# Side-chain substitutions in a minibinder against a Deinococcus acetyltransferase

The target, an acetyltransferase from Deinococcus, has the sequence: MMLYRTFGEADHAALQALDLRVQRHTDPSFDSLPEREREGRLHTSLPALKFYERSEHSFVAQDPQGTLQGFVFAQPVWQGDRPVVLMRTLTLSPDAPAGTAAGLMHAVVKSAYDTAVYELHYPLTPALLDAAQQEGANVIGQYAVQHLGSRNGTAPGQQLRLGGA

The starting design, a 65-residue minibinder, has the sequence: MAEVTVDRKNLEDVVVTVEEEFDGRRRRSTVLLEGSWLANLAEGTYPVVVDADDGEFVSLRLRIR

Co-folded model of the target and the binder:
């Protein structure tokens, strides 16, 4: 059983540790990357944590042992004449129980309703596939990152290519 | 939204019955707030969501004092 709650300063270290552990688990070469690239791939810089703890739509998943098993960073964004809630990031511990992504999404859904927002938008990542299907989500496109300027960006995932290596 | 207050000095499991209106429907659910969750929270008020005994998600306001 999982508790989905807002987070604050007391959670920062645990969130940063979870983020790092997930990055290392996902990318075996993570620790070999230049420091700027490693920092760019992490989601839990102090500015990001301070922003999302005030967003009203961001949550952590805490198990009965007190361990954080996932988090979702979400915020309102304007689309047309009304806001939607964008789930910008959803991260699960490798040890997260089945259903943790659905619970995090549901917490965001309830907080969106509390602010009279009736659309939830998100990149459809592997962690979200089952929850999105159960909720009947419509797929409207792909989510990508493009580096701007000459350098110093870190992009998660793979460069967009057609065909093989 | 129901509010539950818990003293940090007395962290035991808490069973709460919550009546909730969501998308025009009312329902009544029973939730368990495990003392171990509560022991790791700083003082404050938290909007939370938990699994109910009927498999639904229930939201409440949790005050730790």

The site combines the target's N-terminal segment, Met1 to Thr6, a loop around Pro64, and a helix bearing His106, Lys110 and Tyr113. The binder's fourth strand pairs with the N-terminal segment through Pro47 and Val49, its helix brings Trp37 against the first target residues, and its second strand meets the target helix. All structures and outcomes described here come from computational prediction and have no experimental confirmation.

## 1. Ser36Gly

Ser36Gly is predicted to be neutral relative to the starting design. In the binder's helix, Ser36 hydrogen-bonds to the backbone of target Pro64. Glycine only grazes that proline, while binder Leu32 gains contact with target Met1. The hydrogen bond appears dispensable.

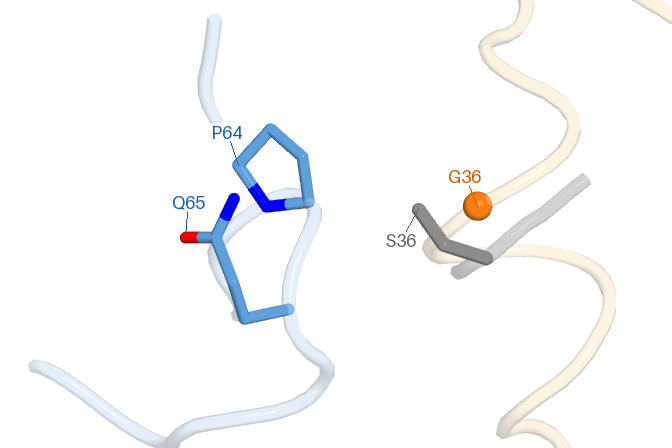
Ser36Gly near target Pro64 and Gln65, with the old side chain in gray, the new in orange and target residues in blue. Dashes in these pictures mark polar contacts in a single prediction; the discussion ignores those that don't recur across predictions.

## 2. Ser36Ala

With Ser36Ala, computed binding is essentially unchanged. Alanine lacks the hydroxyl that bonds to target Pro64, so the result agrees with that for glycine, although this mutant cannot be placed reliably on the target.

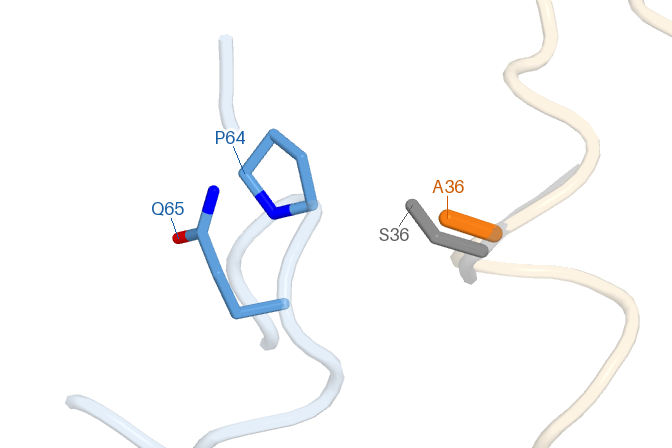
Ser36Ala beside target Pro64 and Gln65.

## 3. Phe57Met

The predicted effect of Phe57Met is negligible. On the binder's fifth strand, Phe57 lies against target Tyr4, Gly103 and His106, with a backbone hydrogen bond to Lys110. Methionine retains only Tyr4 and His106, while binder Val49 gains contact with target Phe59. A flexible hydrophobic chain seems an adequate stand-in for the ring.

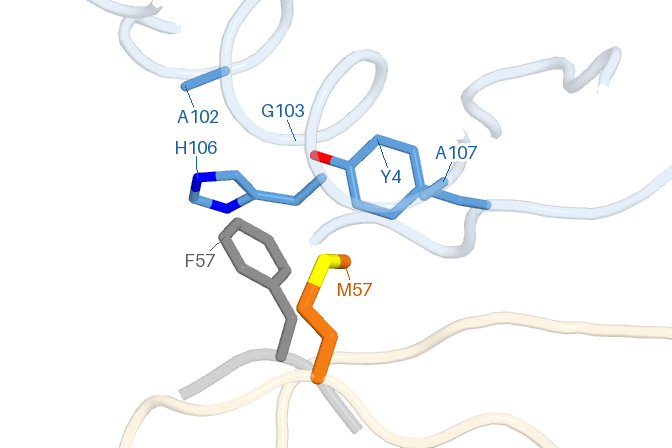
Phe57Met among target Tyr4, Ala102, Gly103, His106 and Ala107.

## 4. Leu32Met/Leu41His

Computed binding goes down with Leu32Met/Leu41His. Leu32, on the binder's third strand, originally just brushes target Met1, and Leu41, in a loop, rests against target Arg5. The mutant's binding mode is uncertain, and the loss cannot be assigned to either substitution.

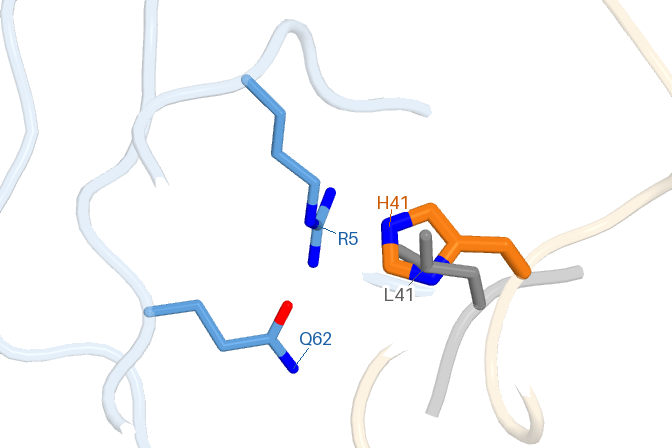
Leu41His near target Arg5 and Gln62.

## 5. Leu41Gln

Leu41Gln is predicted to be neutral. An uncharged amide replaces the leucine that touches target Arg5, suggesting some tolerance of polarity. The modelled placement is too doubtful to show whether the contact survives.

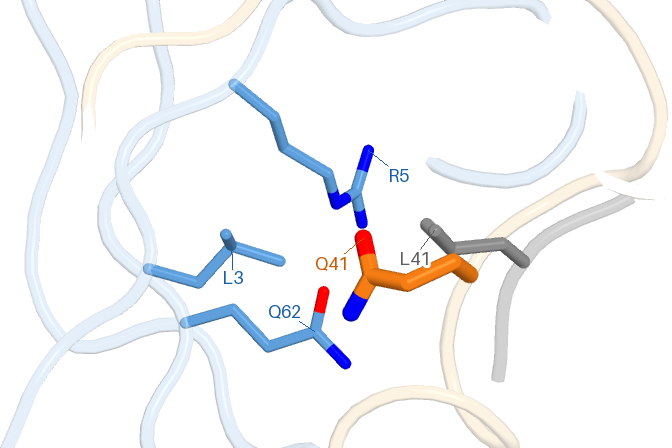
Leu41Gln, laid onto the earlier design's pose, with target Leu3, Arg5 and Gln62.

## 6. Ser36Ile/Leu41Ala

Ser36Ile/Leu41Ala is predicted to be deleterious. Isoleucine puts a β-branched residue in the binder's helix next to target Pro64, and alanine removes most of the chain that reaches target Arg5. Either could be costly, but no dependable structure emerges to distinguish them.

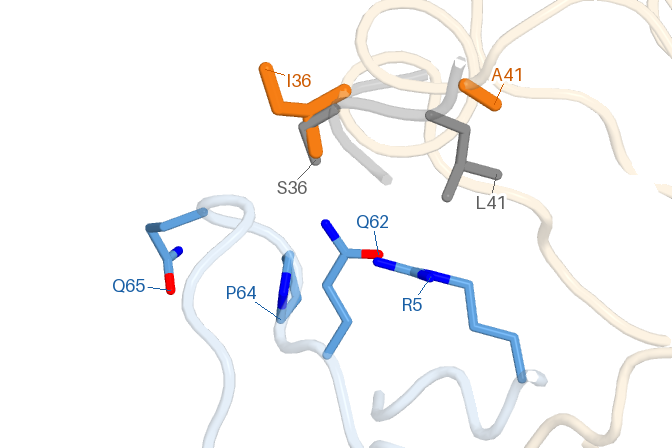
Ser36Ile/Leu41Ala with target Arg5, Gln62, Pro64 and Gln65.

## 7. Ser36Asn/Trp37Leu

For Ser36Asn/Trp37Leu, computed binding stays about level. Besides the serine's bond to Pro64, the pair gives up a tryptophan that covers target Met1, Met2, Leu3, Asp63 and Pro64 and hydrogen-bonds to Gln62 and Asp63. These contacts do not explain so mild an outcome, and the mutant's uncertain position makes it weak evidence that the tryptophan is expendable.

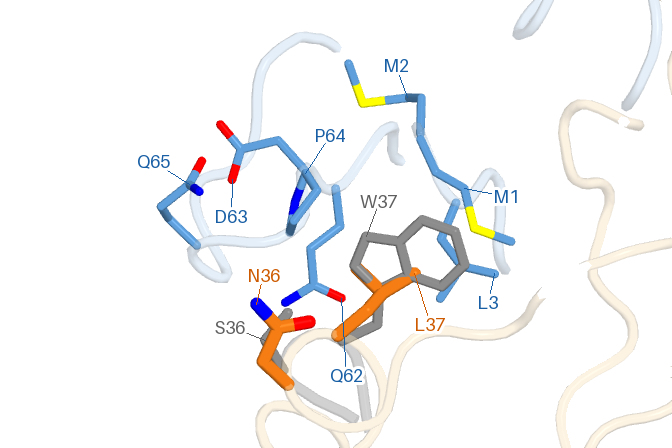
Ser36Asn/Trp37Leu beside target Met1 to Leu3 and Gln62 to Gln65.

## 8. Phe22Asn

Phe22Asn has no appreciable predicted effect. On the binder's second strand, asparagine touches target Tyr113 as phenylalanine does. Elsewhere, binder Glu20 approaches the like charge of target Asp114, binder Glu34 and Trp37 leave Pro64, and Phe57 loses its bond to Lys110. Trp37 gains a hydrogen bond to target Met1 and Val49 reaches target Phe59, so gains and losses may cancel. The starting design remains the best design so far.

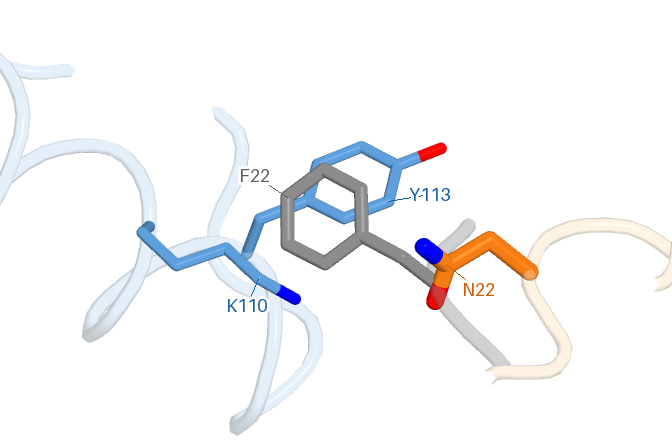
Phe22Asn with target Lys110 and Tyr113, the old binder laid onto the new pose.

## 9. Glu20Asn

Computed binding goes up with Glu20Asn, and this mutant becomes the best design so far. On the binder's second strand, a salt bridge to target Lys110 gives way to a hydrogen bond with the same lysine. The backbone of binder Glu21 now also bonds to Lys110, and those of Asp23 and Gly24 to Tyr113, while Glu34, Ser36 and Trp37 lose interactions with Pro64. The shorter, neutral amide probably lets the strand settle against the target helix, perhaps also by removing a negative charge from the neighbourhood of target Asp114.

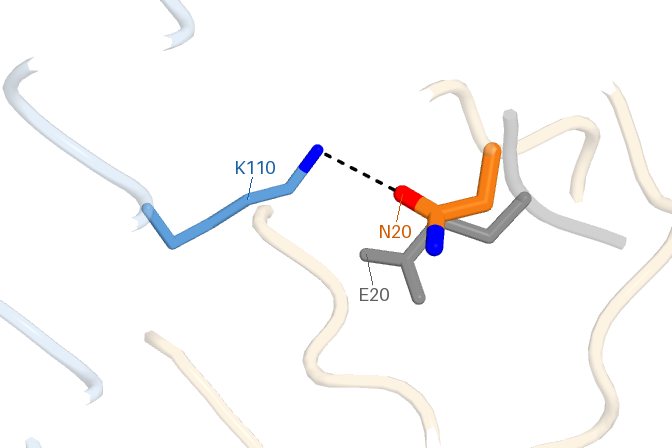
Glu20Asn beside target Lys110.

## 10. Leu41Glu

Added to the Glu20Asn design, Leu41Glu is predicted to be strongly deleterious. Glutamate might be expected to pair with target Arg5, which the leucine touches, yet no reliable complex results. Since glutamine is tolerated in the starting design, the charge is a plausible cause: partly burying a carboxylate is expensive.

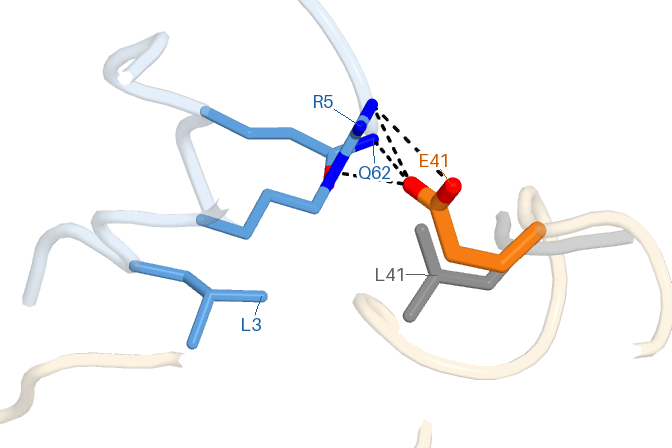
Leu41Glu near target Leu3, Arg5 and Gln62.

## 11. Val48Ala

Val48Ala leaves computed binding much as it is and is not carried forward. Valine on the binder's fourth strand touches target Leu3 and Arg5, whereas alanine reaches only Arg5. Its contact with Leu3 apparently contributes little.

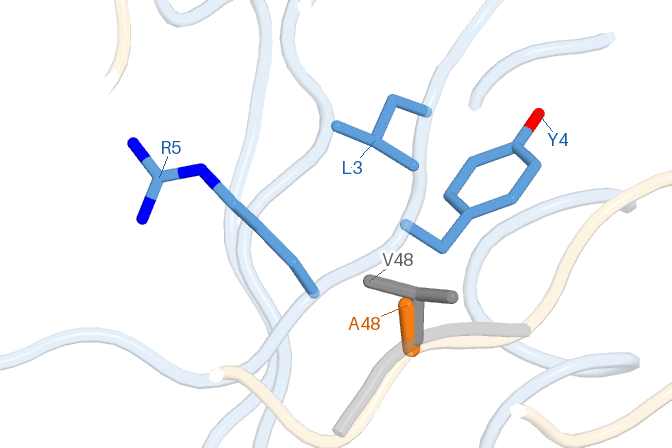
Val48Ala opposite target Leu3, Tyr4 and Arg5.

## 12. Ser59Ala

With Ser59Ala, computed binding goes down sharply. In the best design so far, this serine on the binder's fifth strand sits against target Lys110 and hydrogen-bonds to Asp114. The mutant has no well-defined placement. Because only a hydroxyl is removed, the bond to Asp114 is likely to be an important anchor.

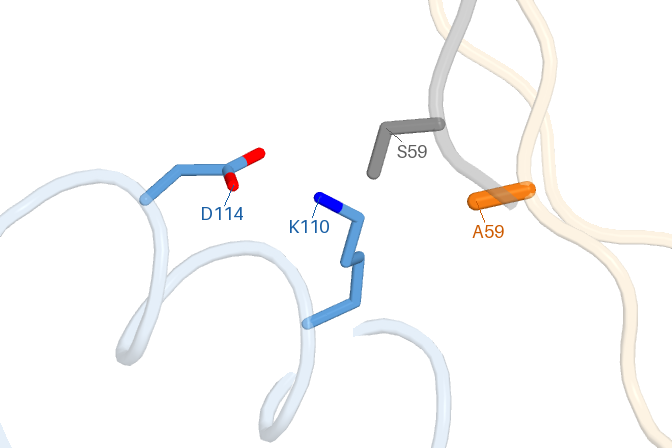
Ser59Ala beside target Lys110 and Asp114.

## 13. Val49Gln

The predicted effect of Val49Gln is negative. Binder Val49 pairs through its backbone with target Tyr4, and its side chain nestles among target Phe59, Ala107 and Lys110. Glutamine is longer, polar and less inclined to form a strand, so it probably suits this largely nonpolar niche poorly, though its own contacts cannot be established.

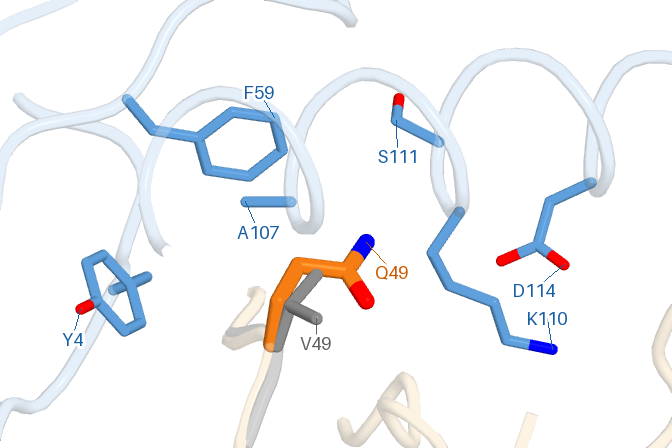
Val49Gln among target Tyr4, Phe59, Ala107, Lys110, Ser111 and Asp114.

## 14. Asp23Arg/Pro47Lys

Asp23Arg/Pro47Lys is predicted to be strongly beneficial and joins Glu20Asn in the best design so far. In a binder loop, Arg23 keeps the aspartate's backbone bond to target Tyr113 and adds a salt bridge to Glu135. On the fourth strand, Lys47 preserves the proline's pairing with target Thr6 and adds another backbone bond to it, plausibly through the amide hydrogen that proline lacks. The lysine also runs along target Phe59 and hydrogen-bonds to Ser111 and the backbone of Glu56.

Nearby, binder Glu21 gains a hydrogen bond and packing with Tyr113, and Phe22 reaches Lys110. Both substitutions bring new partners, and neither is tested alone, so the gain belongs to the pair.

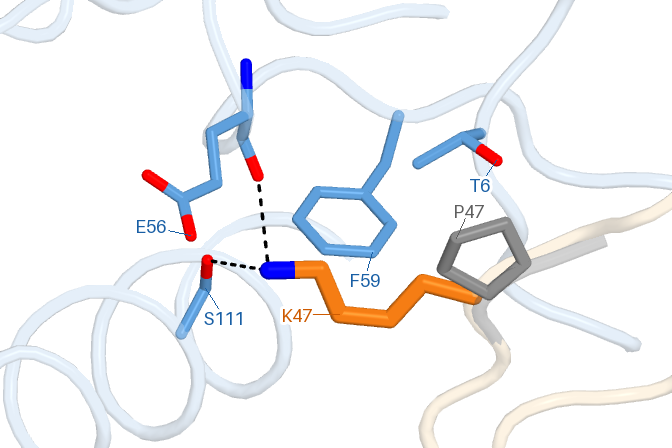
Pro47Lys with target Thr6, Glu56, Phe59 and Ser111.

## 15. Leu41Met

For Leu41Met the predicted effect is positive, and the substitution is retained. Leucine touches only target Arg5, whereas methionine spans Arg5 and Leu3. Together with the neutral glutamine and deleterious glutamate, this suggests that the position prefers a long, uncharged chain, ideally a hydrophobic one.

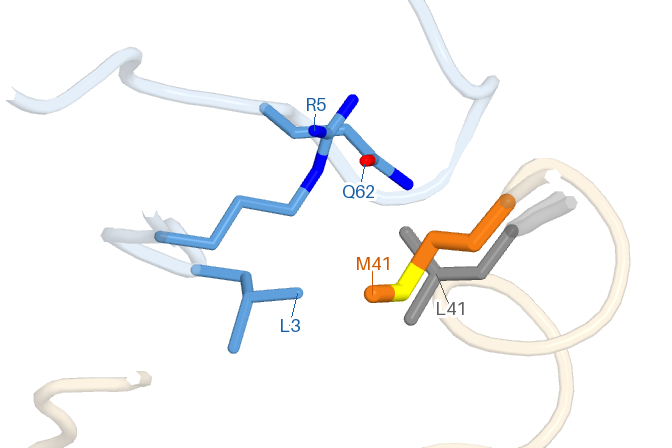
Leu41Met near target Leu3, Arg5 and Gln62.

## 16. Phe22His

Phe22His is predicted to be deleterious and is not kept. Binder Phe22 now lies against target Val109, Lys110 and Tyr113, but histidine holds no stable contact. Binder Asn20 and Glu21 also lose their hydrogen bonds to Lys110, and Glu21 its bond to Tyr113. Asparagine is tolerated in the starting design, where the phenylalanine touches only Tyr113, so the nonpolar ring may matter only once the strand is more closely engaged.

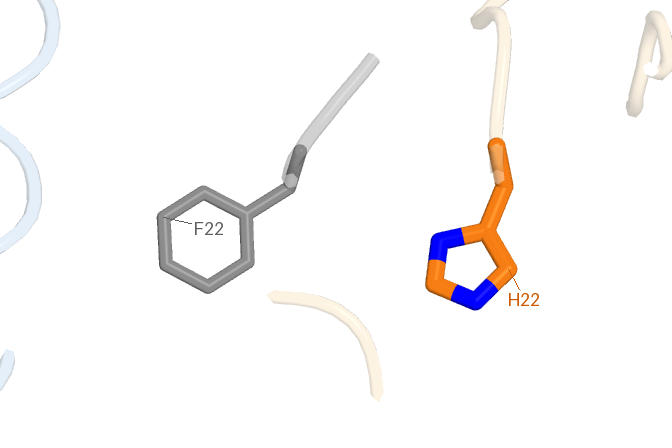
Phe22His, with the old binder laid onto the new pose and no target residue close enough to be drawn.

## The final design and what the target favors

The best design overall carries Glu20Asn/Asp23Arg/Leu41Met/Pro47Lys. Its computed binding is far above that of the starting design, and its interface is modelled with confidence.

Its sequence is: MAEVTVDRKNLEDVVVTVENEFRGRRRRSTVLLEGSWLANMAEGTYKVVVDADDGEFVSLRLRIR

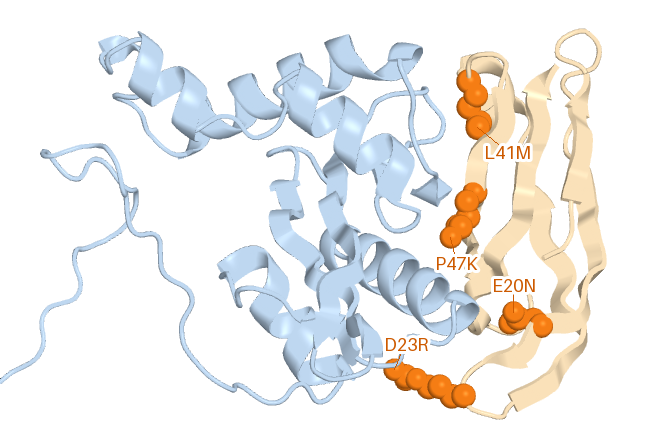
The whole final complex, with the target pale blue, the binder pale orange and the side chains that differ from the start as orange spheres.

Along the target's N-terminal segment, the predictions favor backbone pairing from binder positions 47 and 49, a compact hydrophobic valine at 49, and methionine at 41 across target Leu3 and Arg5. Trp37 covers the first target residues, although its necessity is unresolved.

Against the target helix, they favor a neutral amide at binder position 20 for Lys110, phenylalanine at 22 for Val109, Lys110 and Tyr113, and a serine hydroxyl at 59 for Asp114. Arg23 and Lys47 are favored as a pair, reaching target Glu135 and the region around Glu56, Phe59 and Ser111. Binder positions 36, 48 and 57 appear to tolerate modest changes.

The predictions argue against glutamate at binder position 41, glutamine at 49, histidine at 22 and removal of the hydroxyl at 59. They also caution against choosing residues by charge alone, since at both 20 and 41 an uncharged side chain does better than glutamate despite facing a basic target residue.